The target is the IrrE N-terminal-like domain-containing protein.

Target sequence: MNTAVCCMYDDLEALNVDVVDVKLKNNFAIAFFDNFLVIDRSKCKTAAQERTVLAHEAGHYMSGAFYRAYSPFEVKEQAEHRAFAASVEKYLPVNEILNCYKMGMTENWEIAEYFNLEEEFVEKAVHYWTACKGIDFNCL

Starting minibinder sequence: SGVVFGLGLEKNPVDKEALRIFVKTLDGKEAAEKVLRFIFRKYPKLIEKVKEILREIFGVKNV

In silico complex, binder last:
């Protein structure tokens, strides 16, 4: 097991979520309300990508934001936003990002490298804190 | 992500359409067998109901 991903699996175990690694046609992972997660690890090319996928799905369990496969798009979008918010609050909390800025890591790719997460996830997390929560990281 | 799937909860019956969609997202027979084996192990009371639904979905009399 890659040690870079162990903490994500430990977090899922603490949430009572079983993980099953299987091939998926068009998805990296699917989180089920019945406390099991399906992930296609063969699609995760890096530890950062796998960690980001796991962080996202953990957000569904932490927030309780689930929907049906046939739910309207707006319902799915709202649930994904709630799950994403929970994931960001856990894995890229505002204080950790502030600490990165204090250390001179102000670029999203630098923060992504530091946390071993996908840059796109970090970009969205910074946007969440600034646009949704009103945080100004430049006020150190 | 997120599918409501009533396995293990008597008051949330298995959603046939969700199961149909989920099975179609699995890539190959090996993936399907692995997930089903896991579900049957975790929710043994639902084995016959899930098998019945899968037979209906695939139209197979002898599953």
């Amino acid at each position: 097991m890659n040690t870079a991903v162990c903490c994500m699996y430990d977090d899922l175990e603490a949430l009572n979520v079983d993980v099953v690694d299987v091939k998926l046609k068009n998805n990296f992972a699917i989180a089920f309300f019945d406390n099991f997660l399906v992930i296609d690890r063969s699609k995760c090319k890096t530890a950062a990508q796998e960690r980001t996928v796991l962080a996202h799905e953990a957000g569904h369990y932490m927030s309780g934001a689930f929907y049906r496969a046939y739910s309207p798009f707006e319902v799915k979008e709202q649930a994904e936003h709630r799950a994403f918010a929970a994931s960001v609050e856990k894995y890229l909390p505002v204080n950790e990002i502030l600490n990165c800025y204090k250390m001179g890591m102000t670029e999203n790719w630098e923060i992504a490298e530091y946390f071993n997460l996908e840059e796109e996830f970090v970009e969205k997390a910074v946007h969440y804190w600034t646009a949704c929560k009103g945080i100004d990281f430049n006020c150190l | 992500s997120g599918v409501v799937f009533g396995l293990g909860l008597e008051k949330n019956p298995v959603d046939k359409e969700a199961l149909r969609i989920f099975v179609k997202t699995l890539d190959g027979k090996e993936a399907a067998e692995k997930v089903l084996r896991f579900i049957f192990r975790k929710y043994p009371k639902l084995i016959e109901k899930v098998k019945e639904i899968l037979r209906e979905i695939f139209g197979v009399k002898n599953v």

Every structure and effect reported here is a computed prediction, not a measurement.

Relative to the starting design, F22N is likely to be highly detrimental to binding. In the binder's first helix, F22 rests against target F32 and V38, whereas the mutant cannot be placed on the target with confidence. A small, polar asparagine is presumably a poor partner for these hydrophobic side chains. The starting sequence remains the working design.

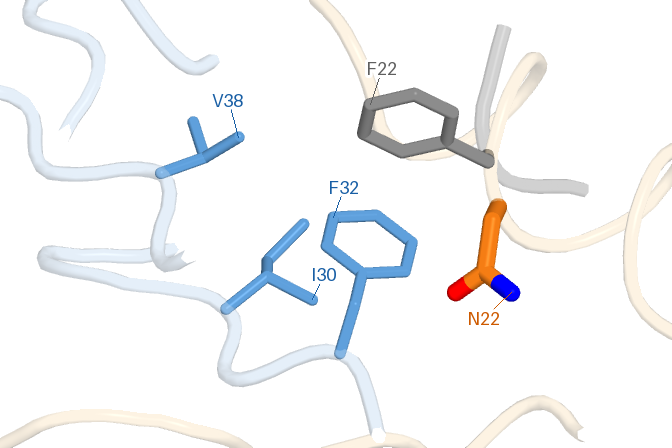
F22N beside target I30, F32 and V38, with the old side chain in gray, the new one in orange and target residues in blue. In every panel, a dashed line is a polar contact in that particular model; the text follows the consensus of the predictions, so the two can differ.

The model suggests that K42Y leaves affinity lower than before. From the binder's second helix, K42 forms a salt bridge with target D18 and hydrogen bonds to the backbone of target D34 and N35. Tyrosine makes no lasting contact in its place, which suggests that this site favors lysine's flexible, positively charged side chain. K42 is retained.

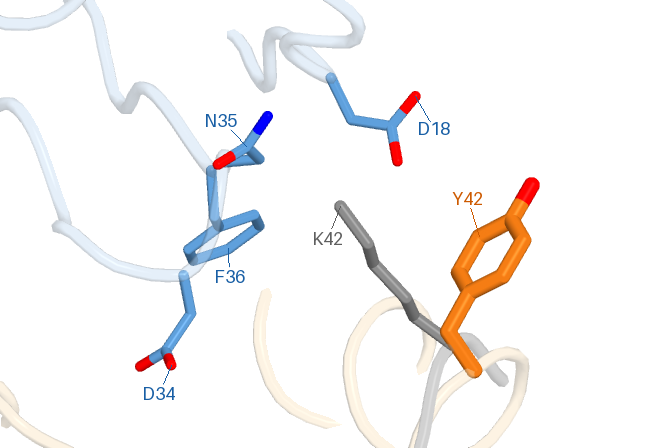
K42Y beside target D18, D34, N35 and F36.

Against the working design, D27W is predicted to bind more weakly. Either residue in this binder loop lies against target K23, L24 and K25 and shares a backbone hydrogen bond with K23. Elsewhere, binder S1 loses a hydrogen bond to target Y67 while some new packing appears, so the contacts do not clearly explain the decline. The mutation is dropped.

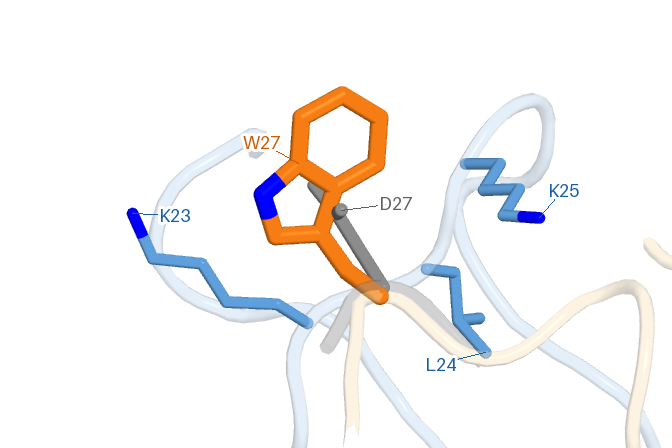
D27W beside target K23, L24 and K25.

Bearing L26E, the binder is expected to bind with about the same strength. Its loop residue L26 only grazes the target, whereas glutamate forms a salt bridge with target K25. However, binder K24 and T25 lose their backbone hydrogen bonds to that same lysine, so gains and losses may cancel. The working design keeps L26.

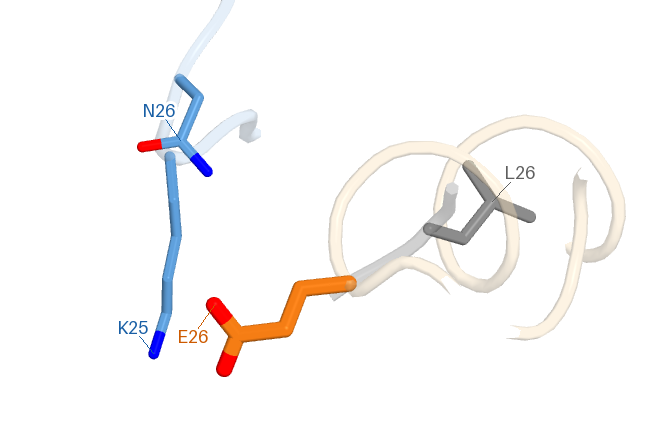
L26E beside target K25 and N26, with the old binder laid onto the new pose.

With F22L, predicted affinity stays roughly where it was. Leucine in the binder's first helix still meets target F32, although it no longer reaches target V38. Set beside the asparagine mutant, this suggests that hydrophobic character matters more here than an aromatic ring. With no clear gain, F22 stays.

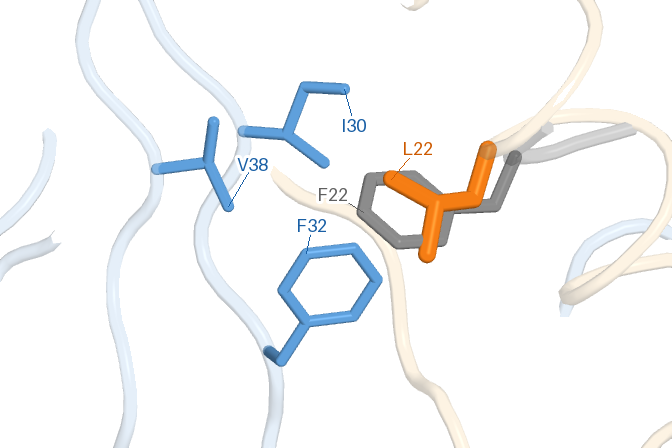
F22L beside target I30, F32 and V38.

F5L yields a binder that is predicted to grip the target more firmly. On the binder's strand, F5 touches target F32. Leucine preserves that contact, adds target F36 and makes a backbone hydrogen bond to target D34, while binder G2 gains backbone bonds to target H60 and Y67. The smaller hydrophobic side chain may let the strand settle more snugly. F5L enters the working design.

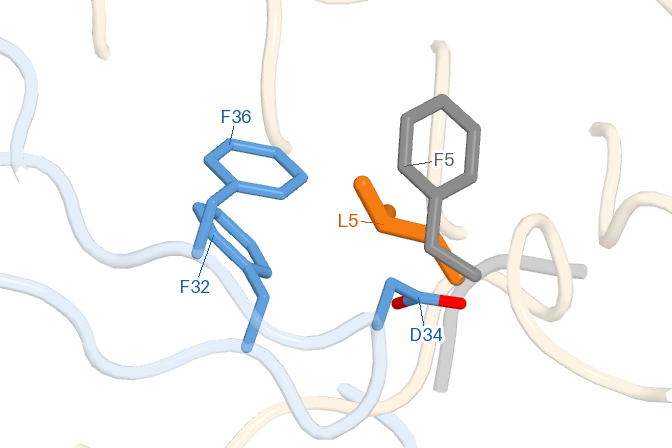
F5L beside target F32, D34 and F36.

L5F+G8D+T25N is predicted to be detrimental to binding relative to this working design. The restored binder F5 bonds to the backbone of target A31 but lacks leucine's packing against target F32 and F36. In the following loop, binder D8 brings a negative charge near target D34, where glycine made a backbone hydrogen bond. In the first helix, binder N25 adds hydrogen bonds to target N27 and the backbone of target K25 and N26. Lost packing or repulsion may outweigh these bonds, but this mutant cannot separate the effects and is set aside.

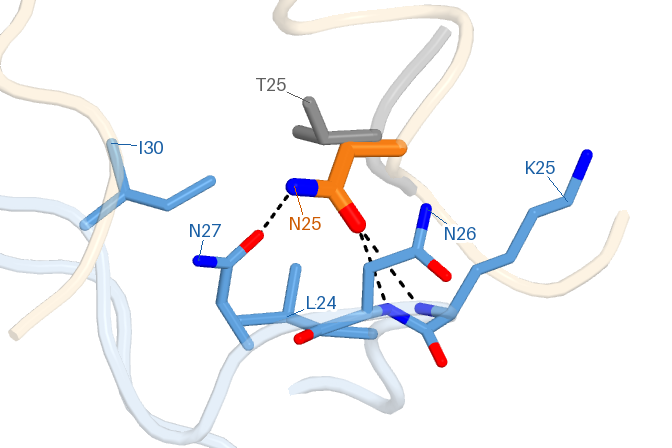
T25N beside target L24, K25, N26, N27 and I30.

The model suggests that F22H+K34M+K42Y leaves affinity far lower. In the working design, binder F22 packs against target F32 and V38, binder K34 hydrogen bonds to the backbone of target D21, and binder K42 pairs with target D18. The mutant has no reliable placement from which to read new contacts. K42Y is already unfavorable alone, and a more polar residue at binder position 22 may compound the loss. None of the mutations is kept.

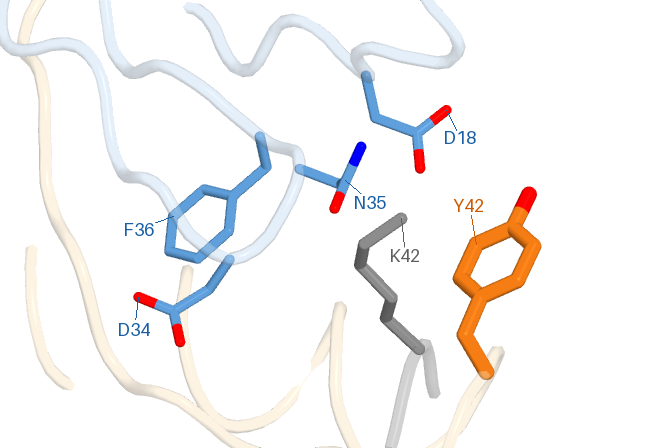
K42Y beside target D18, D34, N35 and F36, with the mutant laid onto the earlier design's pose.

Compared with the working design, G8D+P13R+T25N is computed to bind more strongly. The binder shifts on the target, and its D8 now forms a salt bridge with target R68 while keeping glycine's backbone bond to target D34. Binder N25 retains threonine's backbone bond to target K25, adds hydrogen bonds along target K25 to N27, and rests against target L24 and I30. Neither proline nor arginine at binder loop position 13 makes a persistent contact.

G8D and T25N thus appear in both a less favorable and a more favorable mutant, the latter having L5 and R13. Their value may depend on the pose, and no single mutation can take the credit. All three are carried forward.

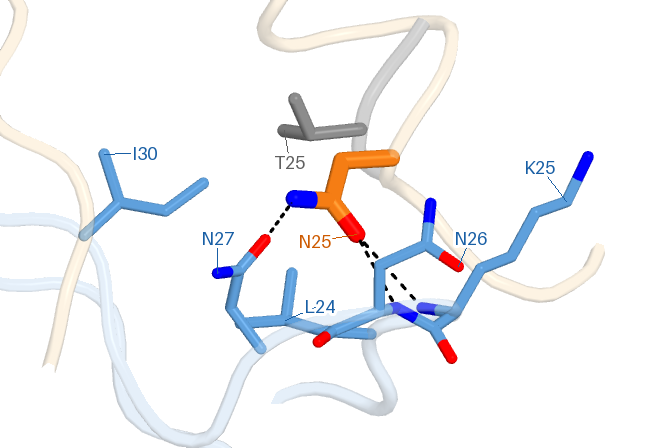
T25N beside target L24, K25, N26, N27 and I30.

Bearing L7G, the binder is expected to bind far less strongly. Its loop residue L7 lies against target F32 and makes a backbone hydrogen bond to target D34, which glycine merely brushes. The binder's strand also loses contacts, including the backbone pairing of its V3 with target A29. Leucine probably anchors this segment, whereas glycine removes hydrophobic surface and adds flexibility. L7 is retained.

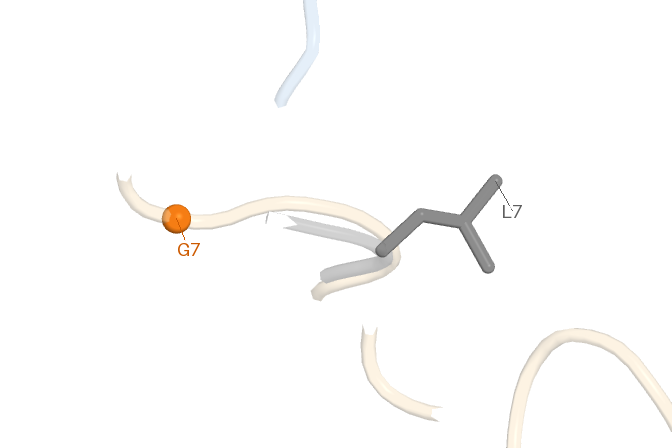
L7G with the old binder laid onto the new pose and no target residue near enough to draw.

With G6I, affinity is predicted to increase. Just past the binder's strand, G6 scarcely reaches the target, but isoleucine nestles against target F33, F66, Y67 and R68. Its branched hydrocarbon side chain appears to fill a largely aromatic site that glycine leaves vacant. Binder S1 also gains a backbone hydrogen bond with target F28. G6I joins the working design.

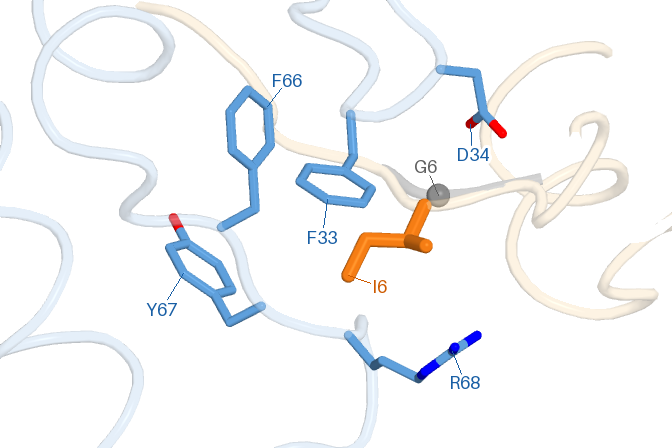
G6I beside target F33, D34, F66, Y67 and R68.

D8N yields a binder that is modelled to grip the target less firmly. Asparagine keeps the loop's backbone bond to target D34 but loses the salt bridge with target R68, and binder I6 also loses contact with that arginine. Because aspartate and asparagine are so similar in shape, the comparison points to the negative charge as the useful feature. D8 stays.

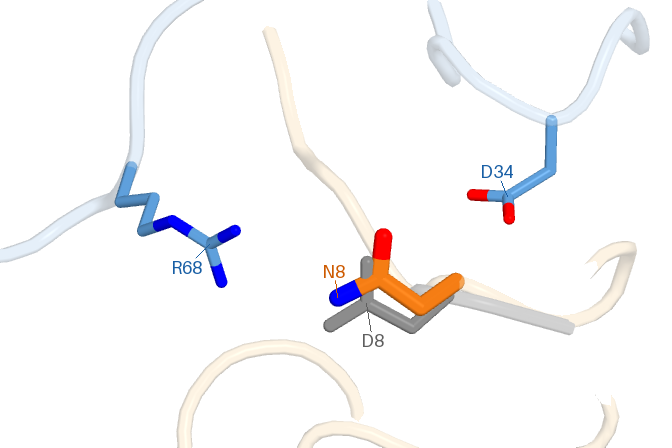
D8N beside target D34 and R68.

L5F, now on its own, is predicted to be detrimental to binding. Phenylalanine keeps the strand's backbone bonds to target A31 and F33 and its packing against target I30 and F32, and even adds target A69. Binder N25 loses contact with target I30, but the contacts offer no clear explanation. The outcome does agree with the earlier preference for leucine, which remains in place.

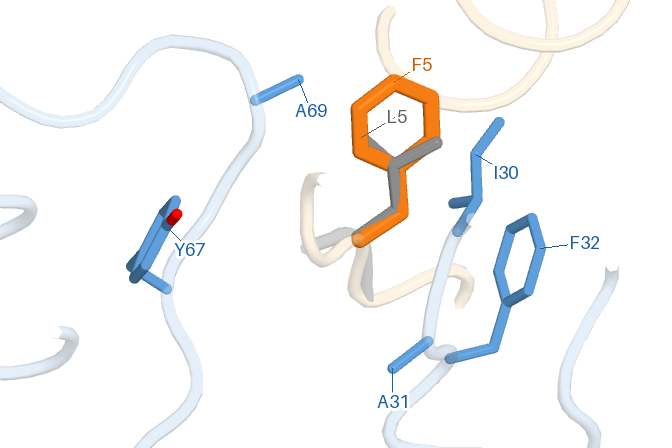
L5F beside target I30, A31, F32, Y67 and A69.

The model suggests that S1G leaves affinity about where it was. The binder's terminal serine shares a backbone hydrogen bond with target F28, whereas glycine only skims target H56. That bond may be worth little at a mobile chain end, or new contacts from binder I39 and Y43 may compensate. The mutation is not adopted.

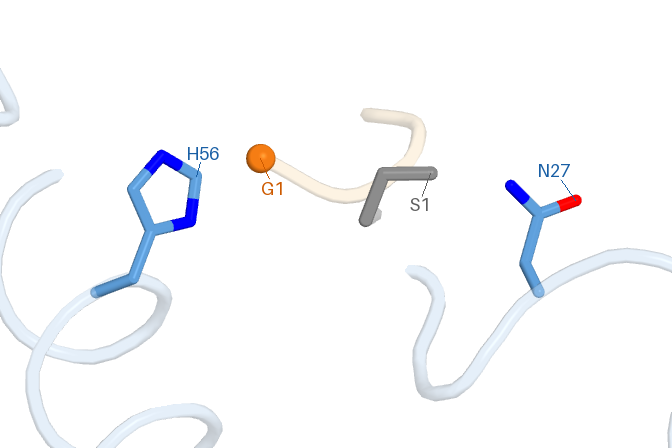
S1G beside target N27 and H56.

Against the working design, N25D is roughly equivalent in predicted binding. Aspartate in the binder's first helix preserves the hydrogen bonds along target K25 to N27 and adds one to the side chain of target N26, but gives up packing against target I30. This target loop seems to accept either short polar side chain, charged or neutral. N25 is kept.

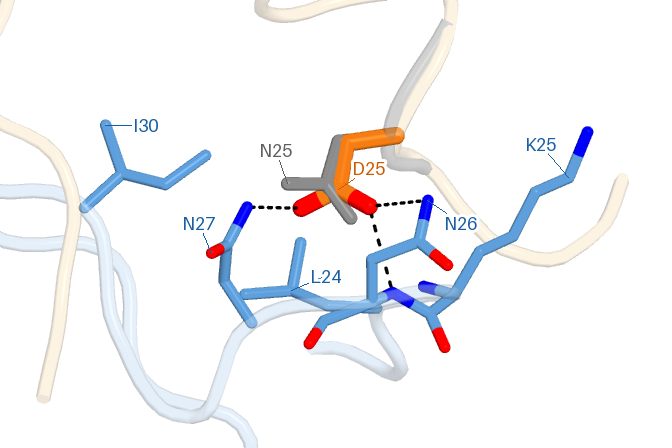
N25D beside target L24, K25, N26, N27 and I30.

Bearing D8G+L9Y+F22W, the binder is expected to bind far less strongly. Binder G8 loses both the salt bridge with target R68 and the backbone bond to target D34. Next to it in the loop, Y9 trades leucine's contacts with target D34 for packing against R68. Binder W22 touches only target F32, where phenylalanine also reaches target I30 and V38. The D8N result suggests that the lost charge contributes, and the larger rings may fit poorly, but neither ring is tested alone. The mutant is discarded.

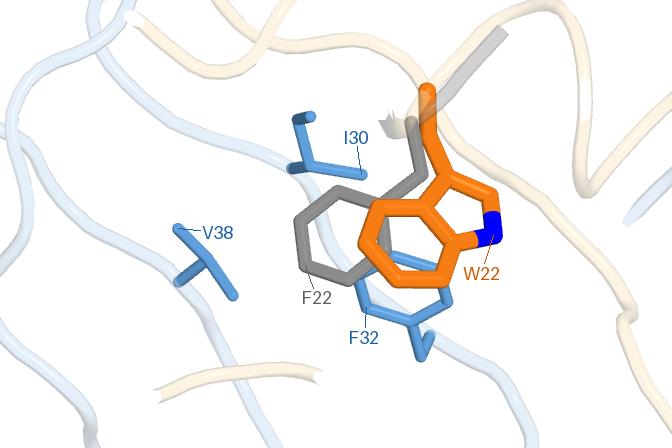
F22W beside target I30, F32 and V38.

The best design overall carries F5L+G6I+G8D+P13R+T25N. It is predicted to bind far better than the starting design, and its interface is modelled with confidence.

Final sequence: SGVVLILDLEKNRVDKEALRIFVKNLDGKEAAEKVLRFIFRKYPKLIEKVKEILREIFGVKNV

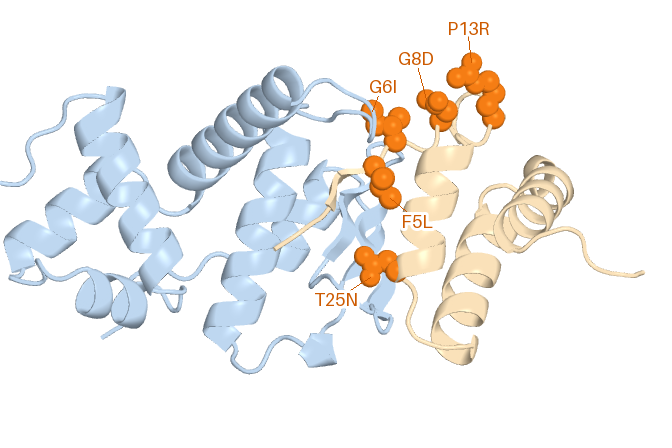
The final complex, with the target in pale blue, the binder in pale orange and side chains that differ from the start as orange spheres.

For this target, the predictions favor a binder strand whose V3 and L5 pair with the backbone of target A29, A31 and F33, and hydrophobic side chains running from that strand into the next loop. Leucine is preferred to phenylalanine at binder position 5. Binder I6 fits against target F33, F66 and Y67, and binder L7 covers target F32 and F36. Binder position 22 reaches target F32 from the first helix and is served about equally by phenylalanine and leucine.

Around this core, the predictions favor complementary charges: aspartate at binder position 8 for target R68, and lysine at binder position 42 for target D18. Asparagine or aspartate at binder position 25 supplies hydrogen bonds along target K25 to N27. Binder K34, V35 and F38 pack around target V20 and V22, although their individual contributions are untested.

The choices to avoid in the binder, by these predictions, are glycine at position 6 or 7, a small polar residue at 22, tryptophan at 27, and the loss of either charge at 8 or 42. An added contact is not enough in itself: the salt bridge from binder E26 comes with lost backbone hydrogen bonds and brings no predicted gain.